# Antibody substitutions at the surface of a chromosome partitioning protein

The starting design is an antibody Fv that sits against a chromosome partitioning protein from Bacteroidota. All structures and binding outcomes here come from computation, and none is measured.

Target sequence: MSKIITIAHQKGGVGKSTLALNLSYRFSHDVKIALTDVDPQGTIMNLKGLVEDFDIINFDNVKKLKKSEYDVVFIDSPPYIIETIQPIFEESDFVLVPTKVGVPDIMAISTTIDLIKKAQKKNKNLKAAIVLNMLKPNVKIKEQAIEQLKKYDLPILSSIHDRISYGSSFLNGGVISSNDKQAKDEIEKLSNEILNLL

Starting design: VH: QVQLQESGPGLVKPSQTLSLTCTVSAYSISSRYSWNWIRQHPGKGLEWIGYINNTRRTKYNPSLKSRVTISRDTSKNQFSLKLSSVTAADTAVYYCARKEPYLILDSWGQGTTLTVSS VL: DIQMTQSPSSLSASVGDRVTITCRASQNIINRLAWYQQKPGKVPKPLIYSASNLQSGVPSRFSGSGSGTDFTLTISSLQPEDVATYFCHQNFLPPYTFGAGTKLELK

Structure prediction before any mutation:
């Protein structure tokens, strides 16, 4: 049975869904993976055929994905369609919730977290965690965001900073294959934290 | 330095299945590369057949897809090509090669000649 | 499939000449082009990756340029050991297609 890792990001980041791509690149070094986007108009789907490391596949049915040939399937999903996302969470092994550090961004994830908790009632093995994404250097703002996120009672994983390499490397094997040591270390650490929680 | 060596029959009859093996030395087939088969027809150019990577992901030339299987055996550090229903058009020199993803076929075997003849 | 058109199909040049071989892709492949050298009876040898980067051990008289659809391999001063067939190869979309080759001979 394939492990399902769902990236539940906030919609509006067209061309900003680099986290799912870069995690897929890193995992593909060790296991056979596929990446899919719930939105068929999503930018990930335009990369079909251009990626050598893993398969980009059409989203169909999450139960069918679990029976696939892949060790891990990444699902990139905005959380705004409850009827679509609830069945996906119920069949996921892990849900990663990226957020920026702004108060509106942090407030917007509460609906996604409520859906995760609802899905956990039916899927007792479902794990979830929050990651700060597109972070600029500022220790105080990061600490304040973490304090506000404590109320959600989910692990907060290692942060992903705002770096040019996350976007510029997407057709060349992602940051894990790039010259940006800091981005490589961030993706490596986040990937290991996800694996440890699975 | 990685070394690749093809092995298999030099002569195969039409309609049979060609089976070739590439033995890799001084480097692990489980490392992050793709392991490719390429052929060169007499007096003609090169044709990419397909690859298998370190996680057993395969990709095949659509012109051959229905007849091609590429597999690997990590315990022997080998990868293999099977090409079914061969014809005279499949007569070529067959190479195995390692590819750095997105970049170049950086190490080639010596090549093995396959002749399809009745 | 992306077609790779090499020109010329063959050429003759003298030692010391500047030699230029071109390769055109049927669609934009950004810089995903490699060049290979194959001497008679030998296996192809990698020369250039990503359109312009020399492979380790390749003499500096070899260079590559271009992006998009038009690419060039240049030998700045031809040497006798450069007699070979040269192939371009696109690494953008499978099937990863080769040019038909350019046969380079000495006058």
């Amino acid at each position: 049975m394939s492990k399902i890792i769902t990236i539940a990001h906030q919609k509006g980041g067209v061309g900003k869904s680099t986290l799912a791509l870069n995690l897929s690149y890193r995992f593909s070094h060790d296991v056979k993976i596929a990446l899919t986007d719930v939105d068929p108009q999503g930018t990930i789907m335009n990369l079909k055929g251009l990626v050598e490391d893993f398969d980009i596949i059409n989203f169909d049915n999450v139960k069918k994905l679990k029976k696939s040939e892949y060790d891990v399937v990444f699902i990139d999903s905005p959380p705004y369609i409850i009827e679509t996302i609830q069945p996906i969470f119920e069949e996921s092994d892990f849900v990663l919730v990226p957020t920026k550090v702004g108060v509106p961004d942090i407030m917007a994830i509460s609906t996604t977290i409520d859906l995760i908790k609802k899905a956990q009632k039916k899927n007792k093995n479902l794990k979830a965690a929050i990651v700060l994404n597109m972070l600029k250097p500022n220790v105080k703002i990061k600490e304040q965001a973490i304090e506000q996120l404590k109320k959600y009672d989910l692990p907060i994983l290692s942060s992903i900073h705002d770096r040019i390499s996350y976007g510029s490397s997407f057709l060349n094997g992602g940051v894990i294959s790039s010259n940006d040591k800091q981005a490589k270390d961030e993706i490596e650490k986040l990937s290991n934290e996800i694996l440890n929680l699975l | 330095q990685v070394q690749l060596q093809e092995s298999g029959p030099g002569l195969v009859k039409p309609s049979q299945t060609l089976s070739l093996t590439c033995t890799v030395s001084a480097y692990s087939i489980s490392s992050r590369y793709s392991w490719n088969w390429i052929r060169q027809h007499p007096g003609k150019g090169l044709e990419w057949i397909g690859y298998i990577n370190n996680t057993r992901r395969t990709k095949y030339n659509p012109s051959l897809k229905s007849r091609v299987t590429i597999s690997r055996d990590t315990s022997k550090n080998q990868f293999s090509l099977k090409l079914s229903s061969v014809t005279a058009a499949d007569t070529a020199v067959y190479y195995c090669a390692r590819k750095e993803p997105y970049l170049i076929l950086d190490s080639w075997g010596q090549g093995t000649t396959l002749t399809v003849s009745s | 499939d992306i077609q790779m058109t090499q020109s010329p199909s063959s050429l003759s040049a003298s030692v010391g000449d500047r030699v230029t071989i071109t390769c055109r892709a049927s669609q934009n492949i950004i810089n995903r082009l490699a060049w290979y050298q194959q001497k008679p009876g030998k296996v192809p040898k990698p020369l250039i990756y990503s359109a312009s980067n020399l492979q380790s051990g390749v003499p500096s008289r070899f260079s590559g340029s271009g992006s998009g659809t038009d690419f060039t391999l240049t030998i700045s001063s031809l040497q006798p050991e450069d007699v070979a067939t040269y192939f371009c190869h696109q690494n953008f979309l499978p099937p990863y297609t080769f040019g038909a080759g350019t046969k380079l001979e000495l006058k």

Residues are numbered sequentially along each chain. The heavy chain covers target residues H29 to K32 and E52 to D55, while the light chain reaches target loop residues G49, L50, L171 and N172.

## 1. Heavy-chain K99G

K99, in CDR-H3, forms a salt bridge with target E52. The K99G variant shows much poorer predicted binding than the starting design. Glycine makes no lasting contact, and a new salt bridge from heavy-chain R56 to target D71 does not compensate. Losing the charge that pairs with E52 is the likely cost.

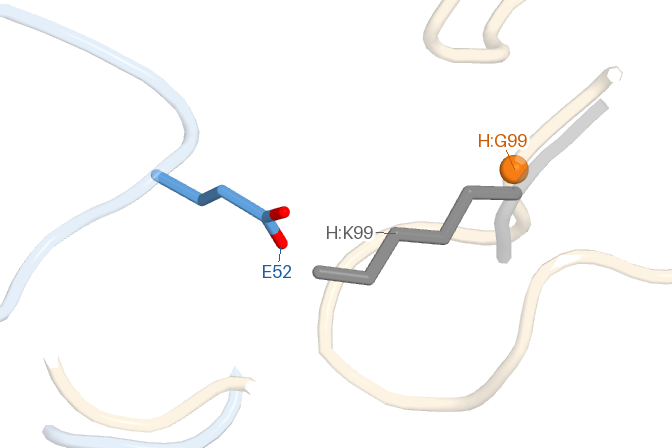
Heavy-chain K99G beside target E52, with the old side chain gray, the new one orange and the target blue. Here and below, any dashes link polar atoms that lie close in one sampled model; only those that persist from model to model count as bonds in the text.

## 2. Heavy-chain Y51L

Y51, in CDR-H2, hydrogen-bonds to the backbone of target E52. Compared with the running best, still the starting design, Y51L shows essentially no change in predicted affinity. Leucine loses the contact, which suggests that this bond contributes little. Tyrosine stays.

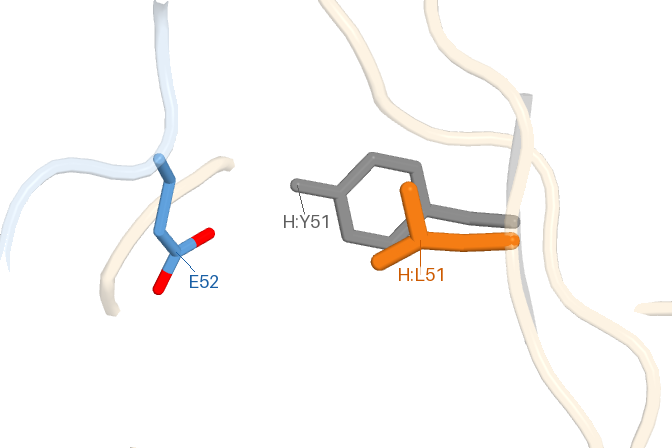
Heavy-chain Y51L near target E52.

## 3. Heavy-chain Y102T

Y102, in CDR-H3, hydrogen-bonds to target E52 and D53 and rests against both, as well as N172 and G173. Against the running best, the Y102T variant loses heavily on predicted affinity. No reliable bound arrangement emerges. Threonine is probably too short to span the two target loops as the aromatic ring does.

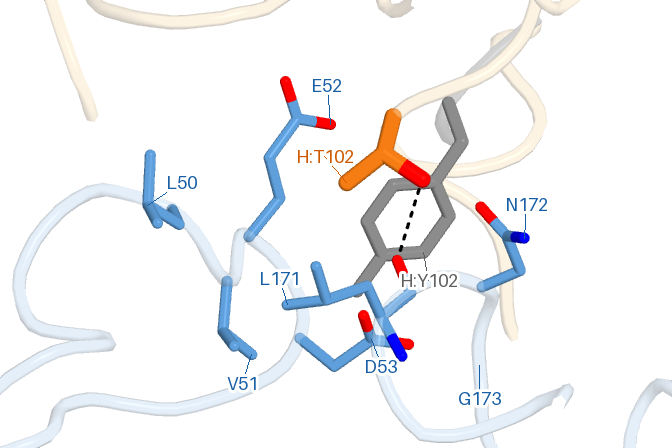
Heavy-chain Y102T with target L50 to D53 and L171 to G173.

## 4. Light-chain R32K

R32, in CDR-L1, hydrogen-bonds to target N172 and the backbone of L171. The prediction flags an affinity gain for R32K, which joins the running best. Lysine keeps both bonds and also leans against L171, so its slimmer tip may fit this loop better. Meanwhile, heavy-chain Y102 gains a bond to the backbone of target D53, and heavy-chain R32 loses its salt bridge to that residue.

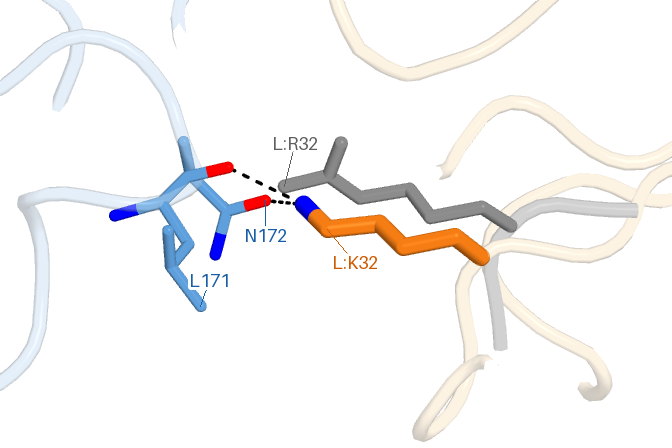
Light-chain R32K with target L171 and N172.

## 5. Heavy-chain P101R

P101, in CDR-H3, only grazes target E52. P101R is predicted to weaken binding and is set aside. Arginine forms a salt bridge with target D53, and heavy-chain R32 regains its own, so the contacts do not explain the loss. Proline may matter because it restrains the backbone next to heavy-chain Y102.

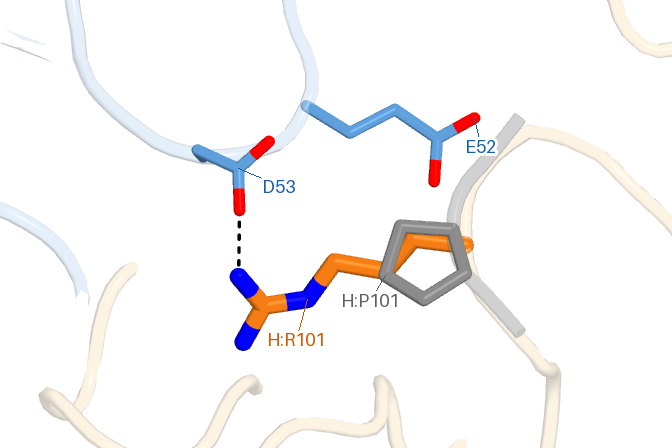
Heavy-chain P101R with target E52 and D53.

## 6. Heavy-chain R57N

R57, in CDR-H2, lies against target F54 and D55, forms a salt bridge with D55 and hydrogen-bonds to the backbone of E52. The R57N variant shows better predicted binding and becomes the running best. Asparagine still touches F54 and hydrogen-bonds to D55. Heavy-chain N53, T55 and K59 gain bonds to the target backbone at D53, S28 and V51, respectively, although heavy-chain T55 and Y102 each give up a contact. The smaller side chain may let the loop settle closer.

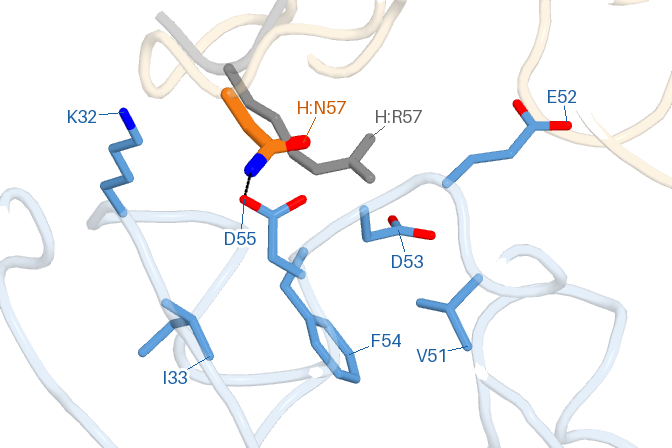
Heavy-chain R57N with target K32, I33 and V51 to D55.

## 7. Heavy-chain K59M

K59, in CDR-H2, now hydrogen-bonds to the backbone of target V51. Relative to the running best, the binder carrying K59M shows a loss of predicted affinity. Methionine cannot donate that bond. The new backbone bonds from heavy-chain N53 and T55 also vanish, suggesting that lysine, which is retained, helps seat the whole loop.

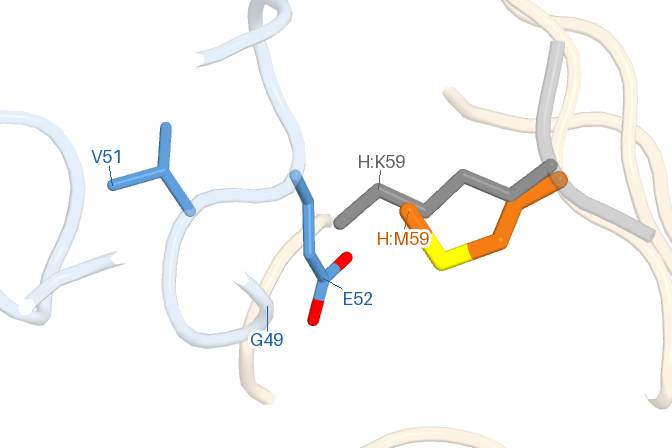
Heavy-chain K59M with target G49, V51 and E52.

## 8. Light-chain Y96W

Y96, in CDR-L3, rests against target E52 at this stage. The Y96W variant roughly ties with the running best on predicted affinity and is not kept. Tryptophan touches E52 too, while light-chain P94 loses contact with target G49. Either aromatic ring appears adequate here.

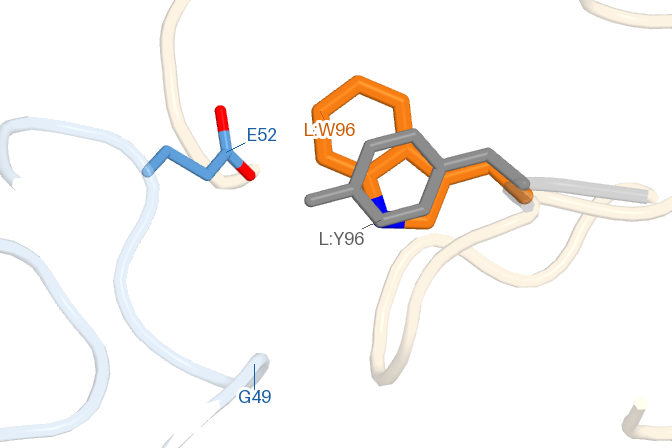
Light-chain Y96W with target G49 and E52.

## 9. Heavy-chain T55E

T55, in CDR-H2, nestles against target D30 and V31 and hydrogen-bonds to the backbone of S28. The prediction flags a large affinity loss for T55E. The variant has no dependable placement on the target. Glutamate plausibly crowds this spot and brings a negative charge too near D30.

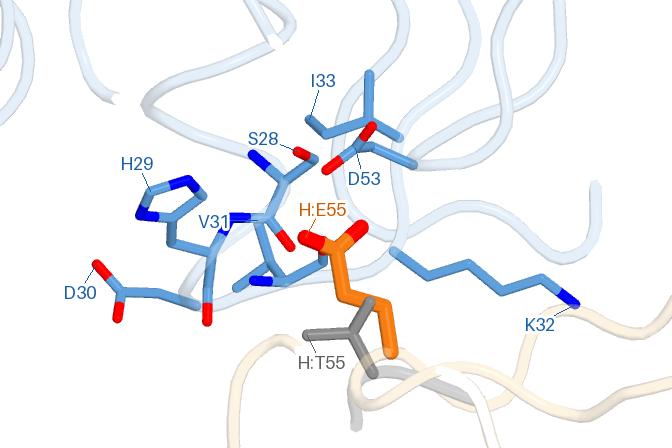
Heavy-chain T55E, overlaid on the earlier design's pose, with target S28 to I33 and D53.

## 10. Heavy-chain P101T

This step again replaces the proline that skims target E52. P101T weakens predicted binding relative to the running best. Threonine makes fuller contact with E52, and heavy-chain Y102 reaches target Y25. However, Y102 loses the bond from its own backbone to E52, and CDR-H2 loses contacts with target S28 and F54. These shifts fit the idea that proline shapes its loop.

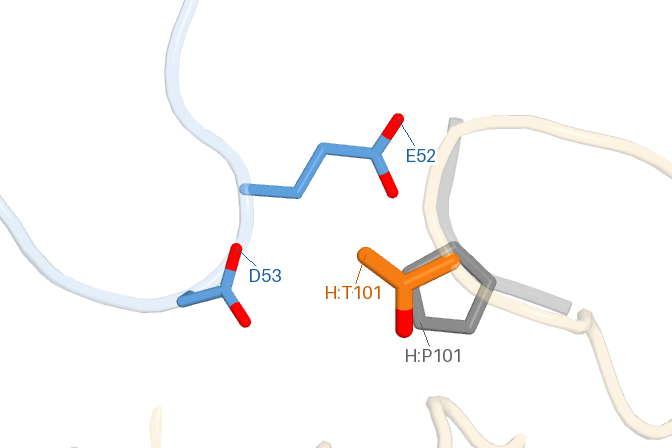
Heavy-chain P101T with target E52 and D53.

## 11. Heavy-chain K99L

K99 still pairs with target E52. The K99L variant shows far poorer predicted binding than the running best. Leucine scarcely reaches E52, and light-chain P94 and Y96 lose contacts, as does heavy-chain N57. Since neither glycine nor leucine can stand in, the positive charge probably matters more than bulk.

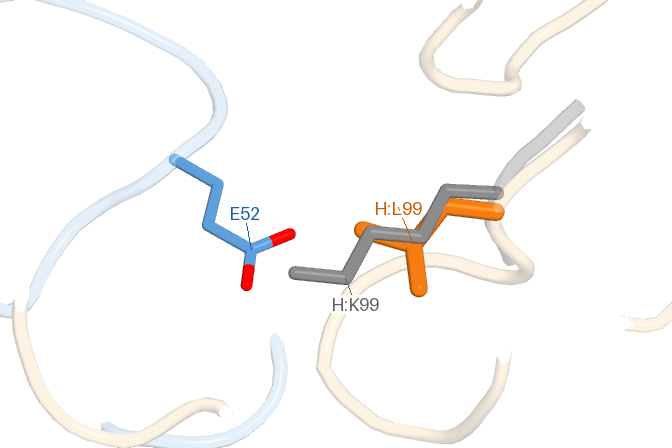
Heavy-chain K99L beside target E52.

## 12. Heavy-chain P101H

Here histidine replaces P101, with its marginal contact to target E52. Compared with the running best, the binder carrying P101H shows a large loss of predicted affinity. Histidine merely brushes target E52 and D53, and CDR-H2 again loses contacts with S28 and F54. Charged, small polar and aromatic replacements all fall short, which points to proline's backbone constraint.

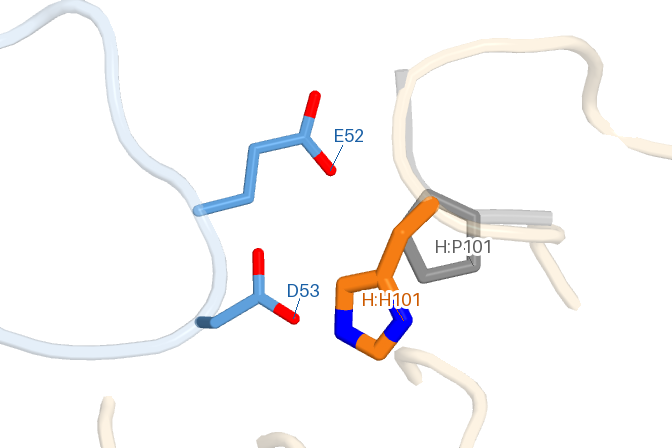
Heavy-chain P101H with target E52 and D53.

## 13. Heavy-chain N54H/N57I/I104M

In CDR-H2, N54 hydrogen-bonds to the backbone of target H29, while N57 touches target F54 and bonds to D55. I104, in CDR-H3, has no persistent target contact. The N54H/N57I/I104M variant wins on predicted affinity and becomes the running best.

Histidine bonds to the backbone of both target S28 and H29. Isoleucine gives up the D55 bond but lies across target K32, F54 and D55, and methionine stays clear of the target. Heavy-chain T55 exchanges its contacts with target S28 and D30 for one with K32. Added backbone bonding and nonpolar contact may both help, but the substitutions cannot be credited separately.

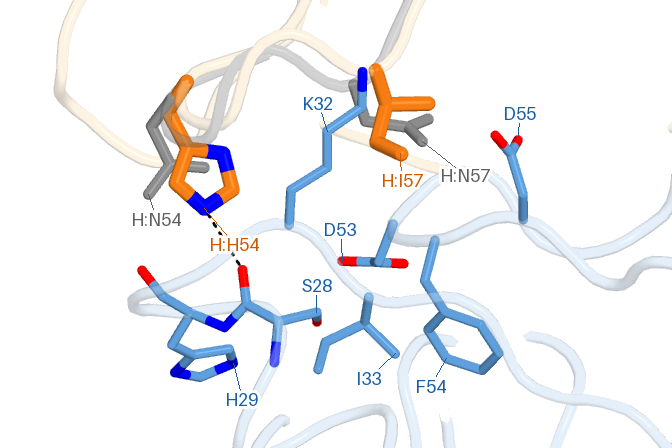
Heavy-chain N54H and N57I with target S28, H29, K32, I33 and D53 to D55.

## 14. Heavy-chain R32S/Y102F and light-chain P94A

Heavy-chain R32, in CDR-H1, touches and hydrogen-bonds to target H29. Heavy-chain Y102 links target E52 and D53 to L171 through G173, and light-chain P94, in CDR-L3, meets target G49. The prediction flags a large affinity loss for the combination, and the running best stands. No trustworthy complex is obtained. Losing arginine's reach, tyrosine's hydroxyl or proline's rigidity could each contribute.

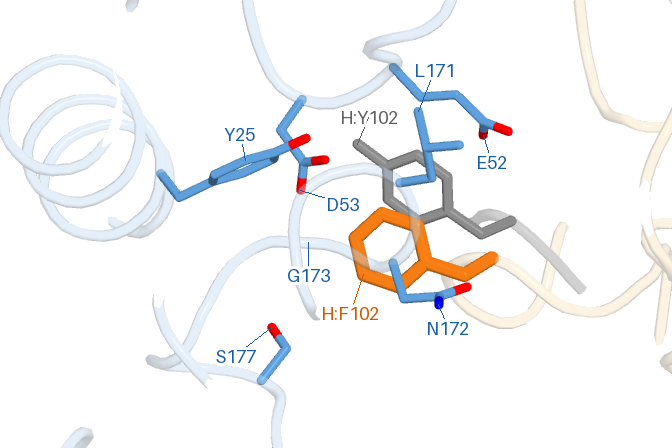
Heavy-chain Y102F, overlaid on the earlier design's pose, with target Y25, E52, D53, L171 to G173 and S177.

## The resulting design

The best design comes from step 13 and carries light-chain R32K and heavy-chain N54H/R57I/I104M relative to the start. Its predicted binding is far better than the starting design's, and its interface is modelled with confidence.

Final design: VH: QVQLQESGPGLVKPSQTLSLTCTVSAYSISSRYSWNWIRQHPGKGLEWIGYINHTRITKYNPSLKSRVTISRDTSKNQFSLKLSSVTAADTAVYYCARKEPYLMLDSWGQGTTLTVSS VL: DIQMTQSPSSLSASVGDRVTITCRASQNIINKLAWYQQKPGKVPKPLIYSASNLQSGVPSRFSGSGSGTDFTLTISSLQPEDVATYFCHQNFLPPYTFGAGTKLELK

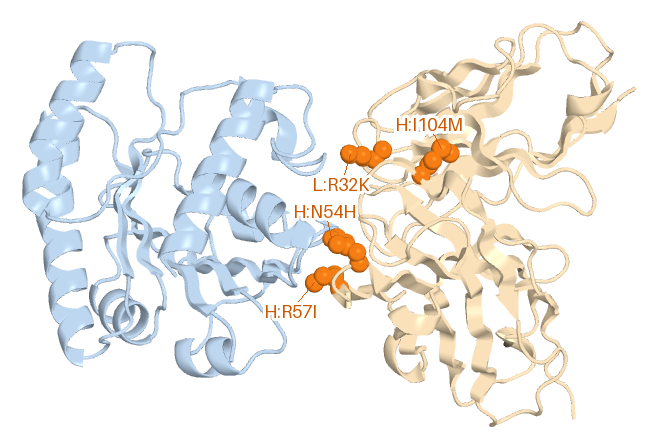
The final complex, with the target pale blue, the binder pale orange and side chains that differ from the start as orange spheres.

## What the target asks of a binder

The predictions favor an interface centered on target E52, with lysine at heavy-chain 99 pairing with its charge and tyrosine at heavy-chain 102 bridging to the N172 loop. They favor proline at heavy-chain 101, probably for loop shape, and lysine over arginine at light-chain 32.

In CDR-H2, they favor a small threonine at 55, a hydrogen-bonding lysine at 59 and a compact, uncharged residue at 57. Isoleucine at 57 and histidine at 54 are supported only as part of a combination. Heavy-chain 51 tolerates leucine, and light-chain 96 tolerates tryptophan.

The predictions argue against removing the charge at heavy-chain 99, shrinking the side chain at 102, placing glutamate at 55 or trading the proline at 101 for extra contacts.